Target, a bacterial ABM domain-containing protein: MKWLEVIKLRSAGKDSPLLEELLLSIDKFNQRGLVEMKTFHHSALESDWSIHLHWESERPQQNGSSFGLRLAQAFKEFGLVDHSIWIEEEK

Starting antibody Fv: VH: EVQLVQSGAEVKKPGESLNISCKASGYSPTFEFIAWVRQLPGKGLEWMGIILLTSSYTRYSPSFQGQVTISADKSISTAYLQWRSLKASDSAVYYCARDHLIDPERNLWGRGTLVTVSS VL: QSVLTQPPSVSGAPGQRVTISCAGSSSNNIGDNLVYWYQQLPGTAPKLLIYGDDDRPSGVPDRFSGSKSGTSASLAITGLQAEDEADYYCQSYGKSRPTTLVFGTGTKVTVL

The site is mostly helical. Target residues L18, E21, L22 and S25 form one side, with F29 in a nearby loop, and the stretch from S66 to F78 forms the other. Binder residues are labelled VH or VL and numbered sequentially along each chain; unlabelled residues are the target's.

All structures and outcomes described here are computed, not measured. Each trial is compared with the parent, the best design up to that point.

## Trial 1: VH 57

Q: What does Y to S at position 57 of VH, in CDR-H2, do?

A: The variant is predicted to bind more weakly, so the parent stays. Tyrosine packs against L18 and hydrogen-bonds to E77. Serine keeps the L18 contact but loses the bond, probably because its hydroxyl cannot reach as far. VH D103 also loses contact with F29.

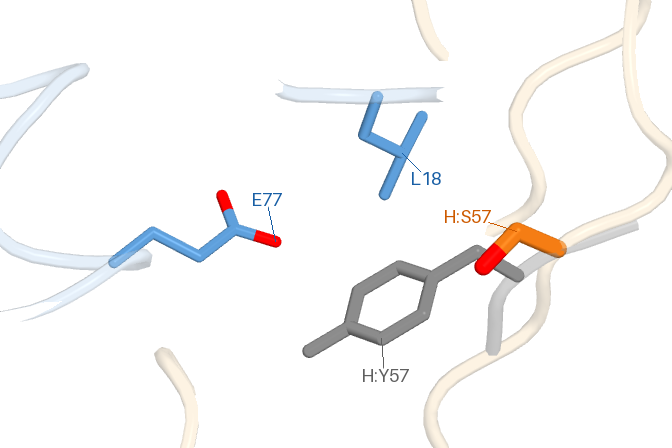
The edit Y to S at VH position 57 is shown with L18 and E77, the old side chain in gray, the new in orange and target residues in blue. Dashes in these pictures mark polar contacts in a single prediction; the description keeps to bonds found in a majority of the models.

## Trial 2: VH 30 and VL 34

Q: How does T to N at position 30 of VH fare with L to M at position 34 of VL?

A: The pair underperforms badly in silico and is dropped. VH T30 only grazes K28, whereas VL L34 lies against L69, R70 and Q73 and bonds to Q73 through its backbone. That makes the leucine the likelier loss, but the variant has no reliable pose and the edits cannot be separated.

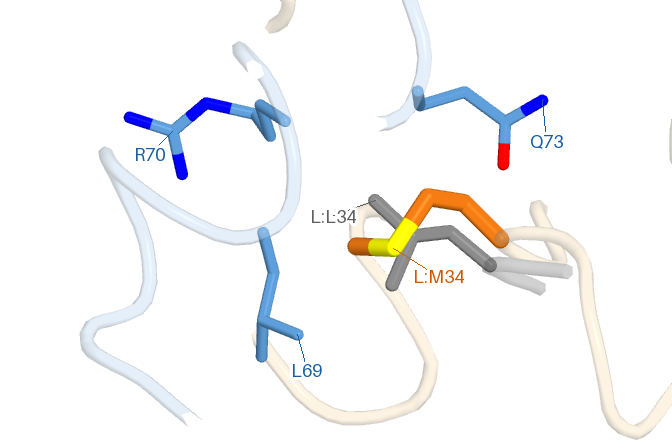
L to M at VL position 34 is shown with L69, R70 and Q73.

## Trial 3: VH 31 and VL 93

Q: What follows from F to V at position 31 of VH plus Y to L at position 93 of VL?

A: The predicted effect is strongly negative. In the parent, which is kept, VH F31 covers L18, E21 and L22, and VL Y93 rests on Q73. Both edits replace a ring with a smaller side chain, plausibly leaving gaps, though no dependable pose shows which matters.

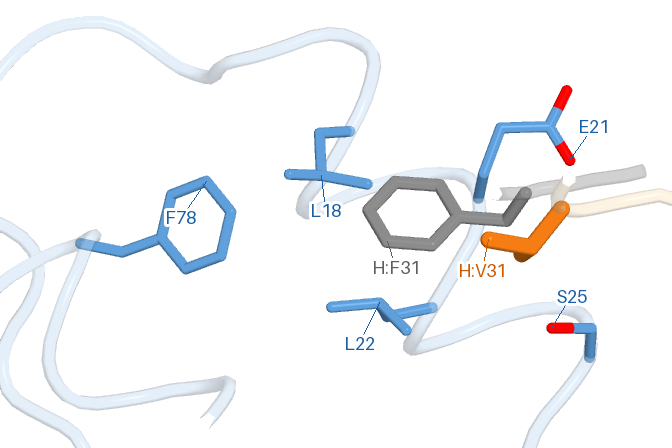
F to V at VH position 31 is shown with L18, E21, L22, S25 and F78.

## Trial 4: VH 57 and VL 32

Q: What about Y to H at position 57 of VH with D to N at position 32 of VL?

A: Predicted binding is weaker, and neither edit is kept. VL N32 preserves the backbone hydrogen bond to K76. VH H57 still meets L18 but, like serine, loses the bond to E77, and VH F31 comes off L18. The recurring loss suggests that tyrosine's reach matters, although removing a negative charge near K76 may contribute.

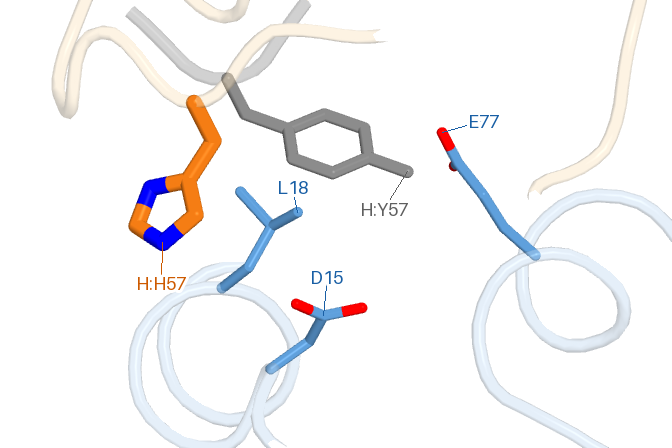
Y to H at VH position 57 is shown with D15, L18 and E77.

## Trial 5: VL 33

Q: How does N to K at position 33 of VL, in CDR-L1, turn out?

A: It is predicted to bind much more weakly and is discarded. Asparagine sits against Q73 and hydrogen-bonds to both Q73 and K76. Lysine's side chain cannot accept a hydrogen bond and would bring positive charge near K76. This is a plausible cause, but the variant's placement is uncertain.

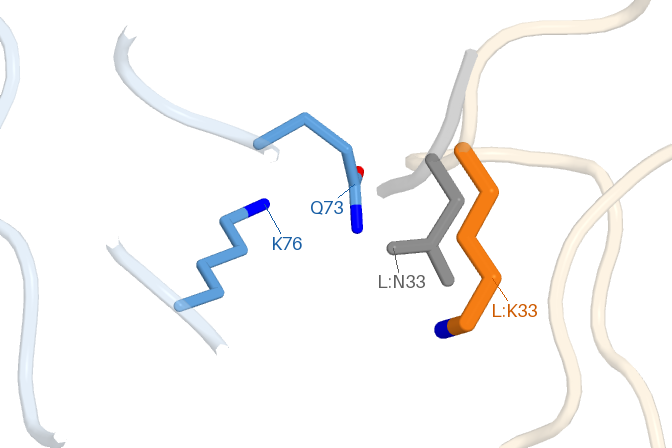
N to K at VL position 33 is shown with Q73 and K76.

## Trial 6: VH 59 and VL 51

Q: What happens with R to S at position 59 of VH and Y to L at position 51 of VL?

A: The variant falls far below the parent in silico and is set aside. VH R59 forms a salt bridge with E77, and the framework residue VL Y51 packs against R70. Serine removes the charge and leucine the ring. Either could be costly, and no trustworthy pose emerges.

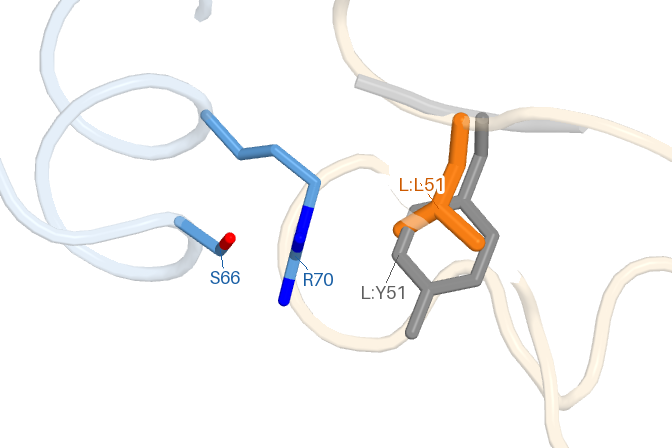
Y to L at VL position 51 is shown with S66 and R70.

## Trial 7: VL 51

Q: What does Y to R at position 51 of VL do by itself?

A: The predicted effect is negative, leaving the parent in place. An aromatic ring is a good partner for R70, while a second arginine could repel it. The variant's pose is unresolved, but a preference for the ring would fit both substitutions tried here.

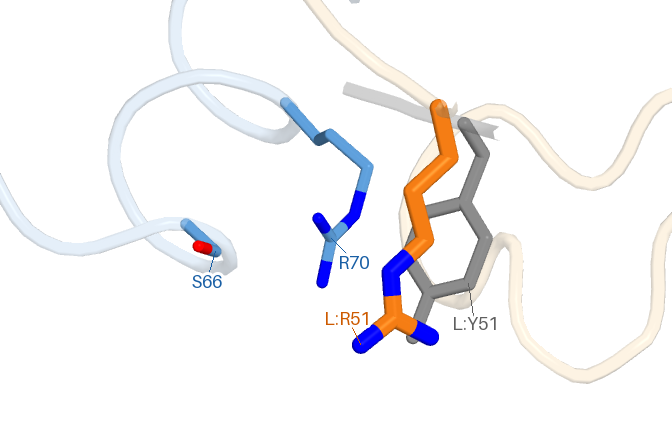
Y to R at VL position 51 is shown with S66 and R70.

## Trial 8: VL 93 and 99

Q: In CDR-L3, how do Y to H at position 93 and T to H at position 99 of VL fare?

A: Together they underperform by a wide margin in silico and are dropped. In the parent, VL Y93 contacts Q73 and VL T99 makes a backbone hydrogen bond to E77. The histidines may disturb the loop's fit, but without a reliable pose neither can be singled out.

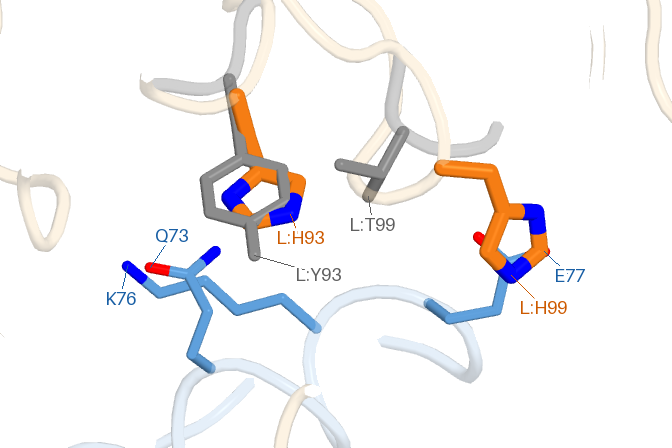
Y to H at VL position 93 and T to H at VL position 99 are shown with Q73, K76 and E77, the variant laid onto the parent's pose.

## Trial 9: VH 52

Q: What comes of L to Y at position 52 of VH, in CDR-H2?

A: The variant is predicted to bind more tightly and becomes the parent. Both side chains pack against L18, but the broader ring may cover it more fully. Elsewhere, VH I102 gains contact with L71, suggesting that the edit also helps CDR-H3 settle.

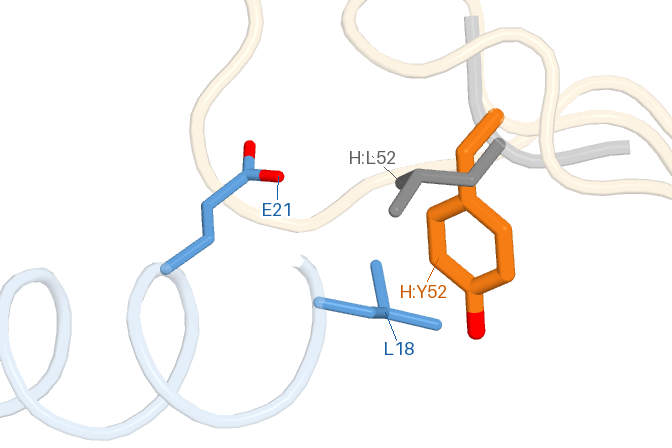
L to Y at VH position 52 is shown with L18 and E21.

## Trial 10: VH 101

Q: How does L to S at position 101 of VH, in CDR-H3, compare?

A: It underperforms in silico and is not carried forward. Leucine presses on A74, while serine only brushes A74 and R70. VH I102 picks up an A74 contact, apparently without making up the loss. The small, nonpolar alanine seems to need a larger hydrophobic partner.

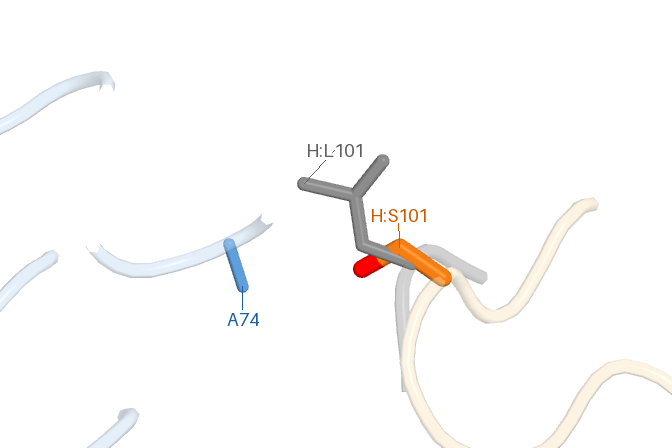
L to S at VH position 101 is shown with A74.

## Trial 11: VL 93

Q: What is the effect of Y to N at position 93 of VL?

A: Binding is predicted to weaken, so tyrosine stays. Asparagine trades packing on Q73 for a hydrogen bond to it. VH Y52 gains a bond to E21, and VL P98 meets Q73 and K76. However, VH F31 leaves L18, and VH R59 loses its packing and salt bridge with E77. These losses appear to outweigh the gains.

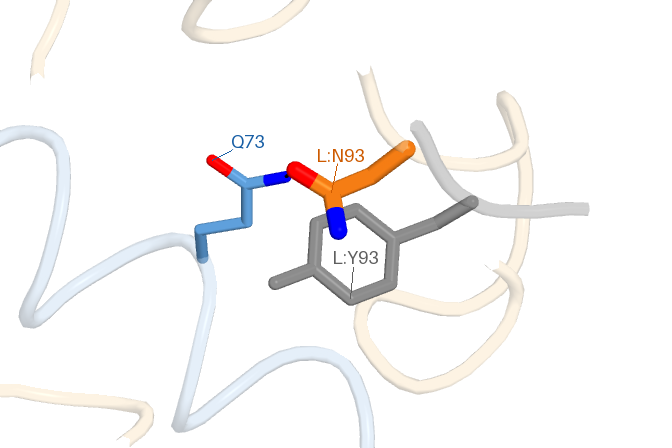
Y to N at VL position 93 is shown with Q73.

## Trial 12: VH 102

Q: What does I to L at position 102 of VH, in CDR-H3, bring?

A: This variant outperforms the parent in silico and replaces it. Leucine keeps isoleucine's contacts with L22, F29 and L71 and its backbone hydrogen bond to R70. It gives up F67, and VH R59 packs less against E77. The contacts do not explain the gain; leucine's branching may simply suit this hydrophobic pocket better.

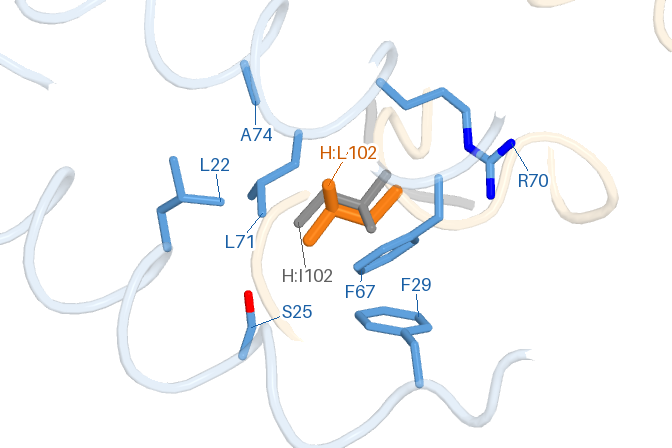
I to L at VH position 102 is shown with L22, F29, F67, R70 and L71.

## Trial 13: VL 93

Q: Where does Y to E at position 93 of VL lead?

A: The predicted effect is sharply negative, and the edit is rejected. Glutamate keeps the packing on Q73 and adds a hydrogen bond, so the contacts alone do not account for this. A negative charge may be costly to bury here, or unwelcome in a loop that faces E77.

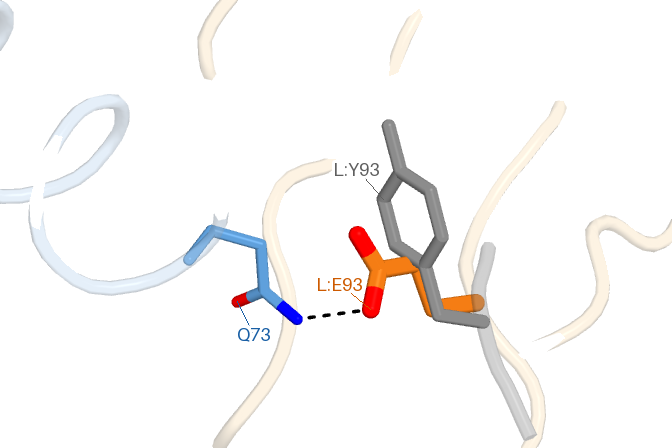
Y to E at VL position 93 is shown with Q73.

## Trial 14: VL 34

Q: How does L to F at position 34 of VL, in CDR-L1, perform?

A: Much weaker binding is predicted, and leucine remains. It fits against L69, R70 and Q73, where a rigid ring may be too bulky, though the variant cannot be placed with confidence. Together with the methionine variant, this suggests that shape matters here as well as hydrophobicity.

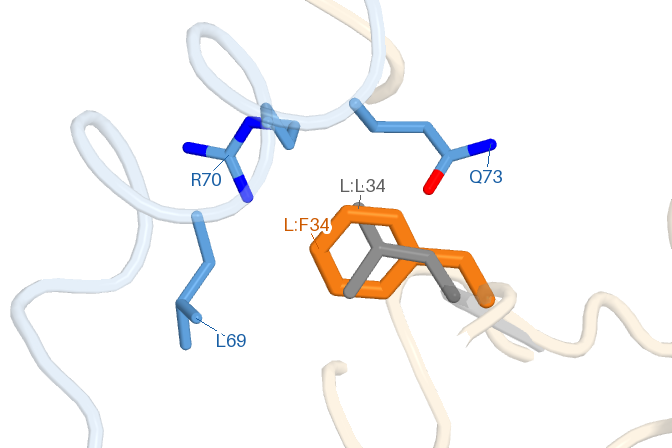
L to F at VL position 34 is shown with L69, R70 and Q73.

## Trial 15: VH 29

Q: What results from P to R at position 29 of VH, in CDR-H1?

A: Predicted binding is about the same, and the parent stands. Proline has no consistent target contact, and arginine just skims S25. VH F33 gains contact with L18, and VH Y52 packs against and hydrogen-bonds to E21, yet these additions bring no clear benefit.

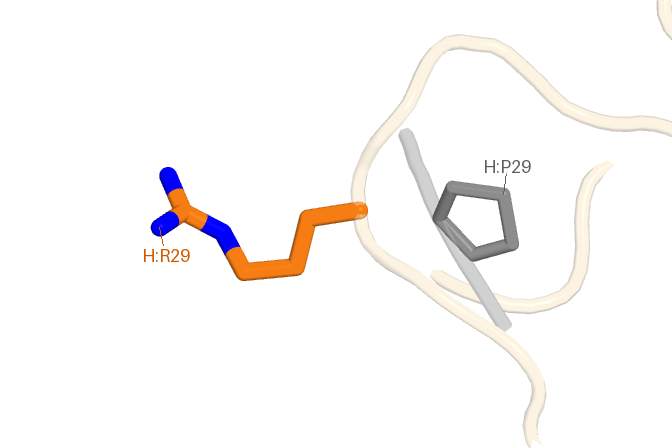
P to R at VH position 29 is shown, with no target residue close enough to draw.

## Trial 16: VH 104 and VL 98

Q: How does P to L at position 104 of VH combine with P to Q at position 98 of VL?

A: The pair underperforms heavily in silico and is discarded. Before and after, VH 104 packs against R70 and VL 98 lightly touches E77, so the contacts offer no explanation. Proline restricts the backbone, and one or both CDR3 loops may depend on that stiffness.

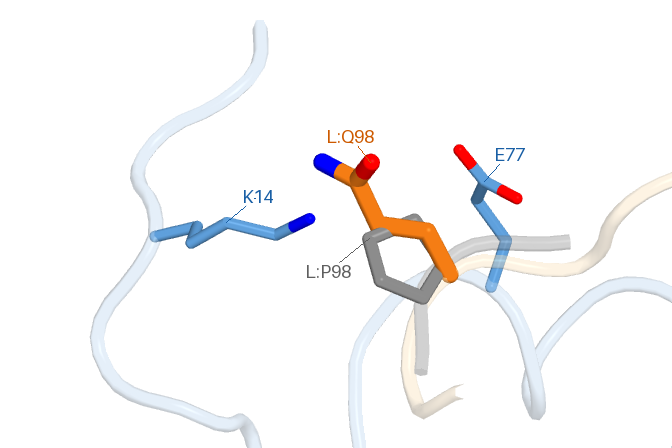
P to Q at VL position 98 is shown with K14 and E77.

## Trial 17: VL 96

Q: What does S to N at position 96 of VL, in CDR-L3, do?

A: The predicted effect is neutral, so the parent is retained. Neither residue makes a lasting contact with the target, which probably explains why one small polar side chain serves as well as the other.

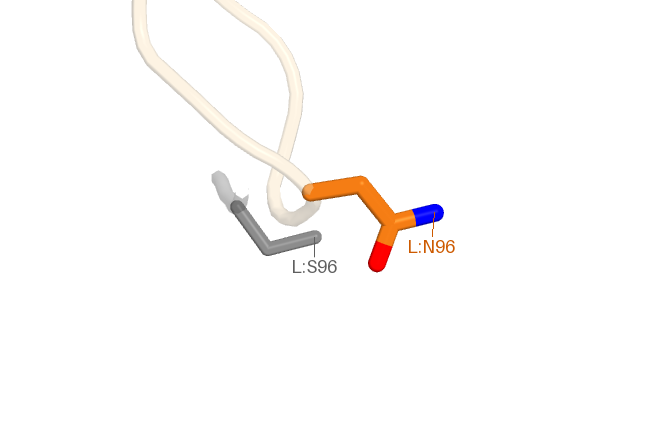
S to N at VL position 96 is shown, with no target residue close enough to draw.

## Trial 18: VH 55 and VL 93

Q: What follows from S to G at position 55 of VH with Y to R at position 93 of VL?

A: The variant is predicted to bind more tightly, and both edits are kept. VH G55 gives up serine's faint contact with L18, while VL R93 packs against Q73 as tyrosine does. VH F33 gains L18, and VH Y52 gains packing and a hydrogen bond with E21. VH F31 and VH T54 lose E21, and VL N33 loses its bond to Q73.

The same gains appear in trial 15 without benefit, so they are not a sufficient explanation. Arginine's length and positive charge may suit a position where asparagine and glutamate fare poorly, or glycine may relax CDR-H2. Neither edit is tested alone.

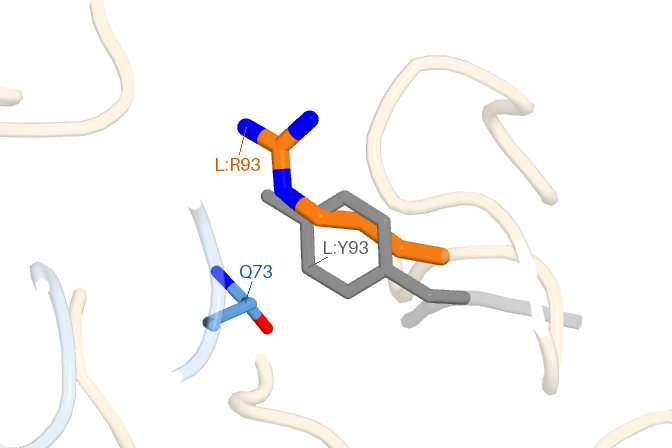
Y to R at VL position 93 is shown with Q73.

## The resulting design

The best design overall comes from trial 18. It carries L to Y at position 52, S to G at position 55 and I to L at position 102 of VH, plus Y to R at position 93 of VL. It far outperforms the start in silico, and its interface is predicted with confidence.

Its sequence: VH: EVQLVQSGAEVKKPGESLNISCKASGYSPTFEFIAWVRQLPGKGLEWMGIIYLTGSYTRYSPSFQGQVTISADKSISTAYLQWRSLKASDSAVYYCARDHLLDPERNLWGRGTLVTVSS VL: QSVLTQPPSVSGAPGQRVTISCAGSSSNNIGDNLVYWYQQLPGTAPKLLIYGDDDRPSGVPDRFSGSKSGTSASLAITGLQAEDEADYYCQSRGKSRPTTLVFGTGTKVTVL

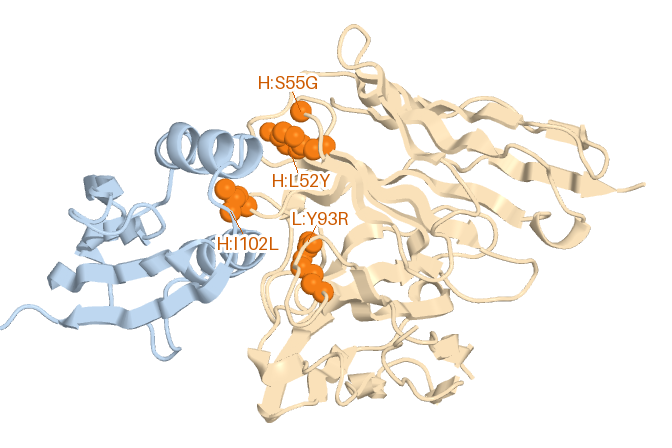
The whole final complex is shown with the target in pale blue, the binder in pale orange and side chains that differ from the start as orange spheres.

## What this target wants

The predictions favor hydrophobic cover from VH: aromatic rings at 31, 52 and 57 around L18, leucine at 101 against A74, and leucine at 102 among L22, F29 and L71. They also favor polar partners for E77, namely the long reach of VH Y57 and the positive charge of VH R59.

In VL, they favor leucine at 34 and tyrosine at 51 against R70, asparagine over lysine at 33, and a long side chain at 93 against Q73. That can be tyrosine, or arginine when accompanied by VH G55. VH 29 and VL 96 tolerate the edits tried.

The predictions argue against shrinking VH 57 or 101, adding bulk at VL 34, placing positive charge at VL 33 or 51, putting glutamate at VL 93, and replacing the prolines at VH 104 and VL 98 together. A new hydrogen bond alone does not ensure tighter predicted binding.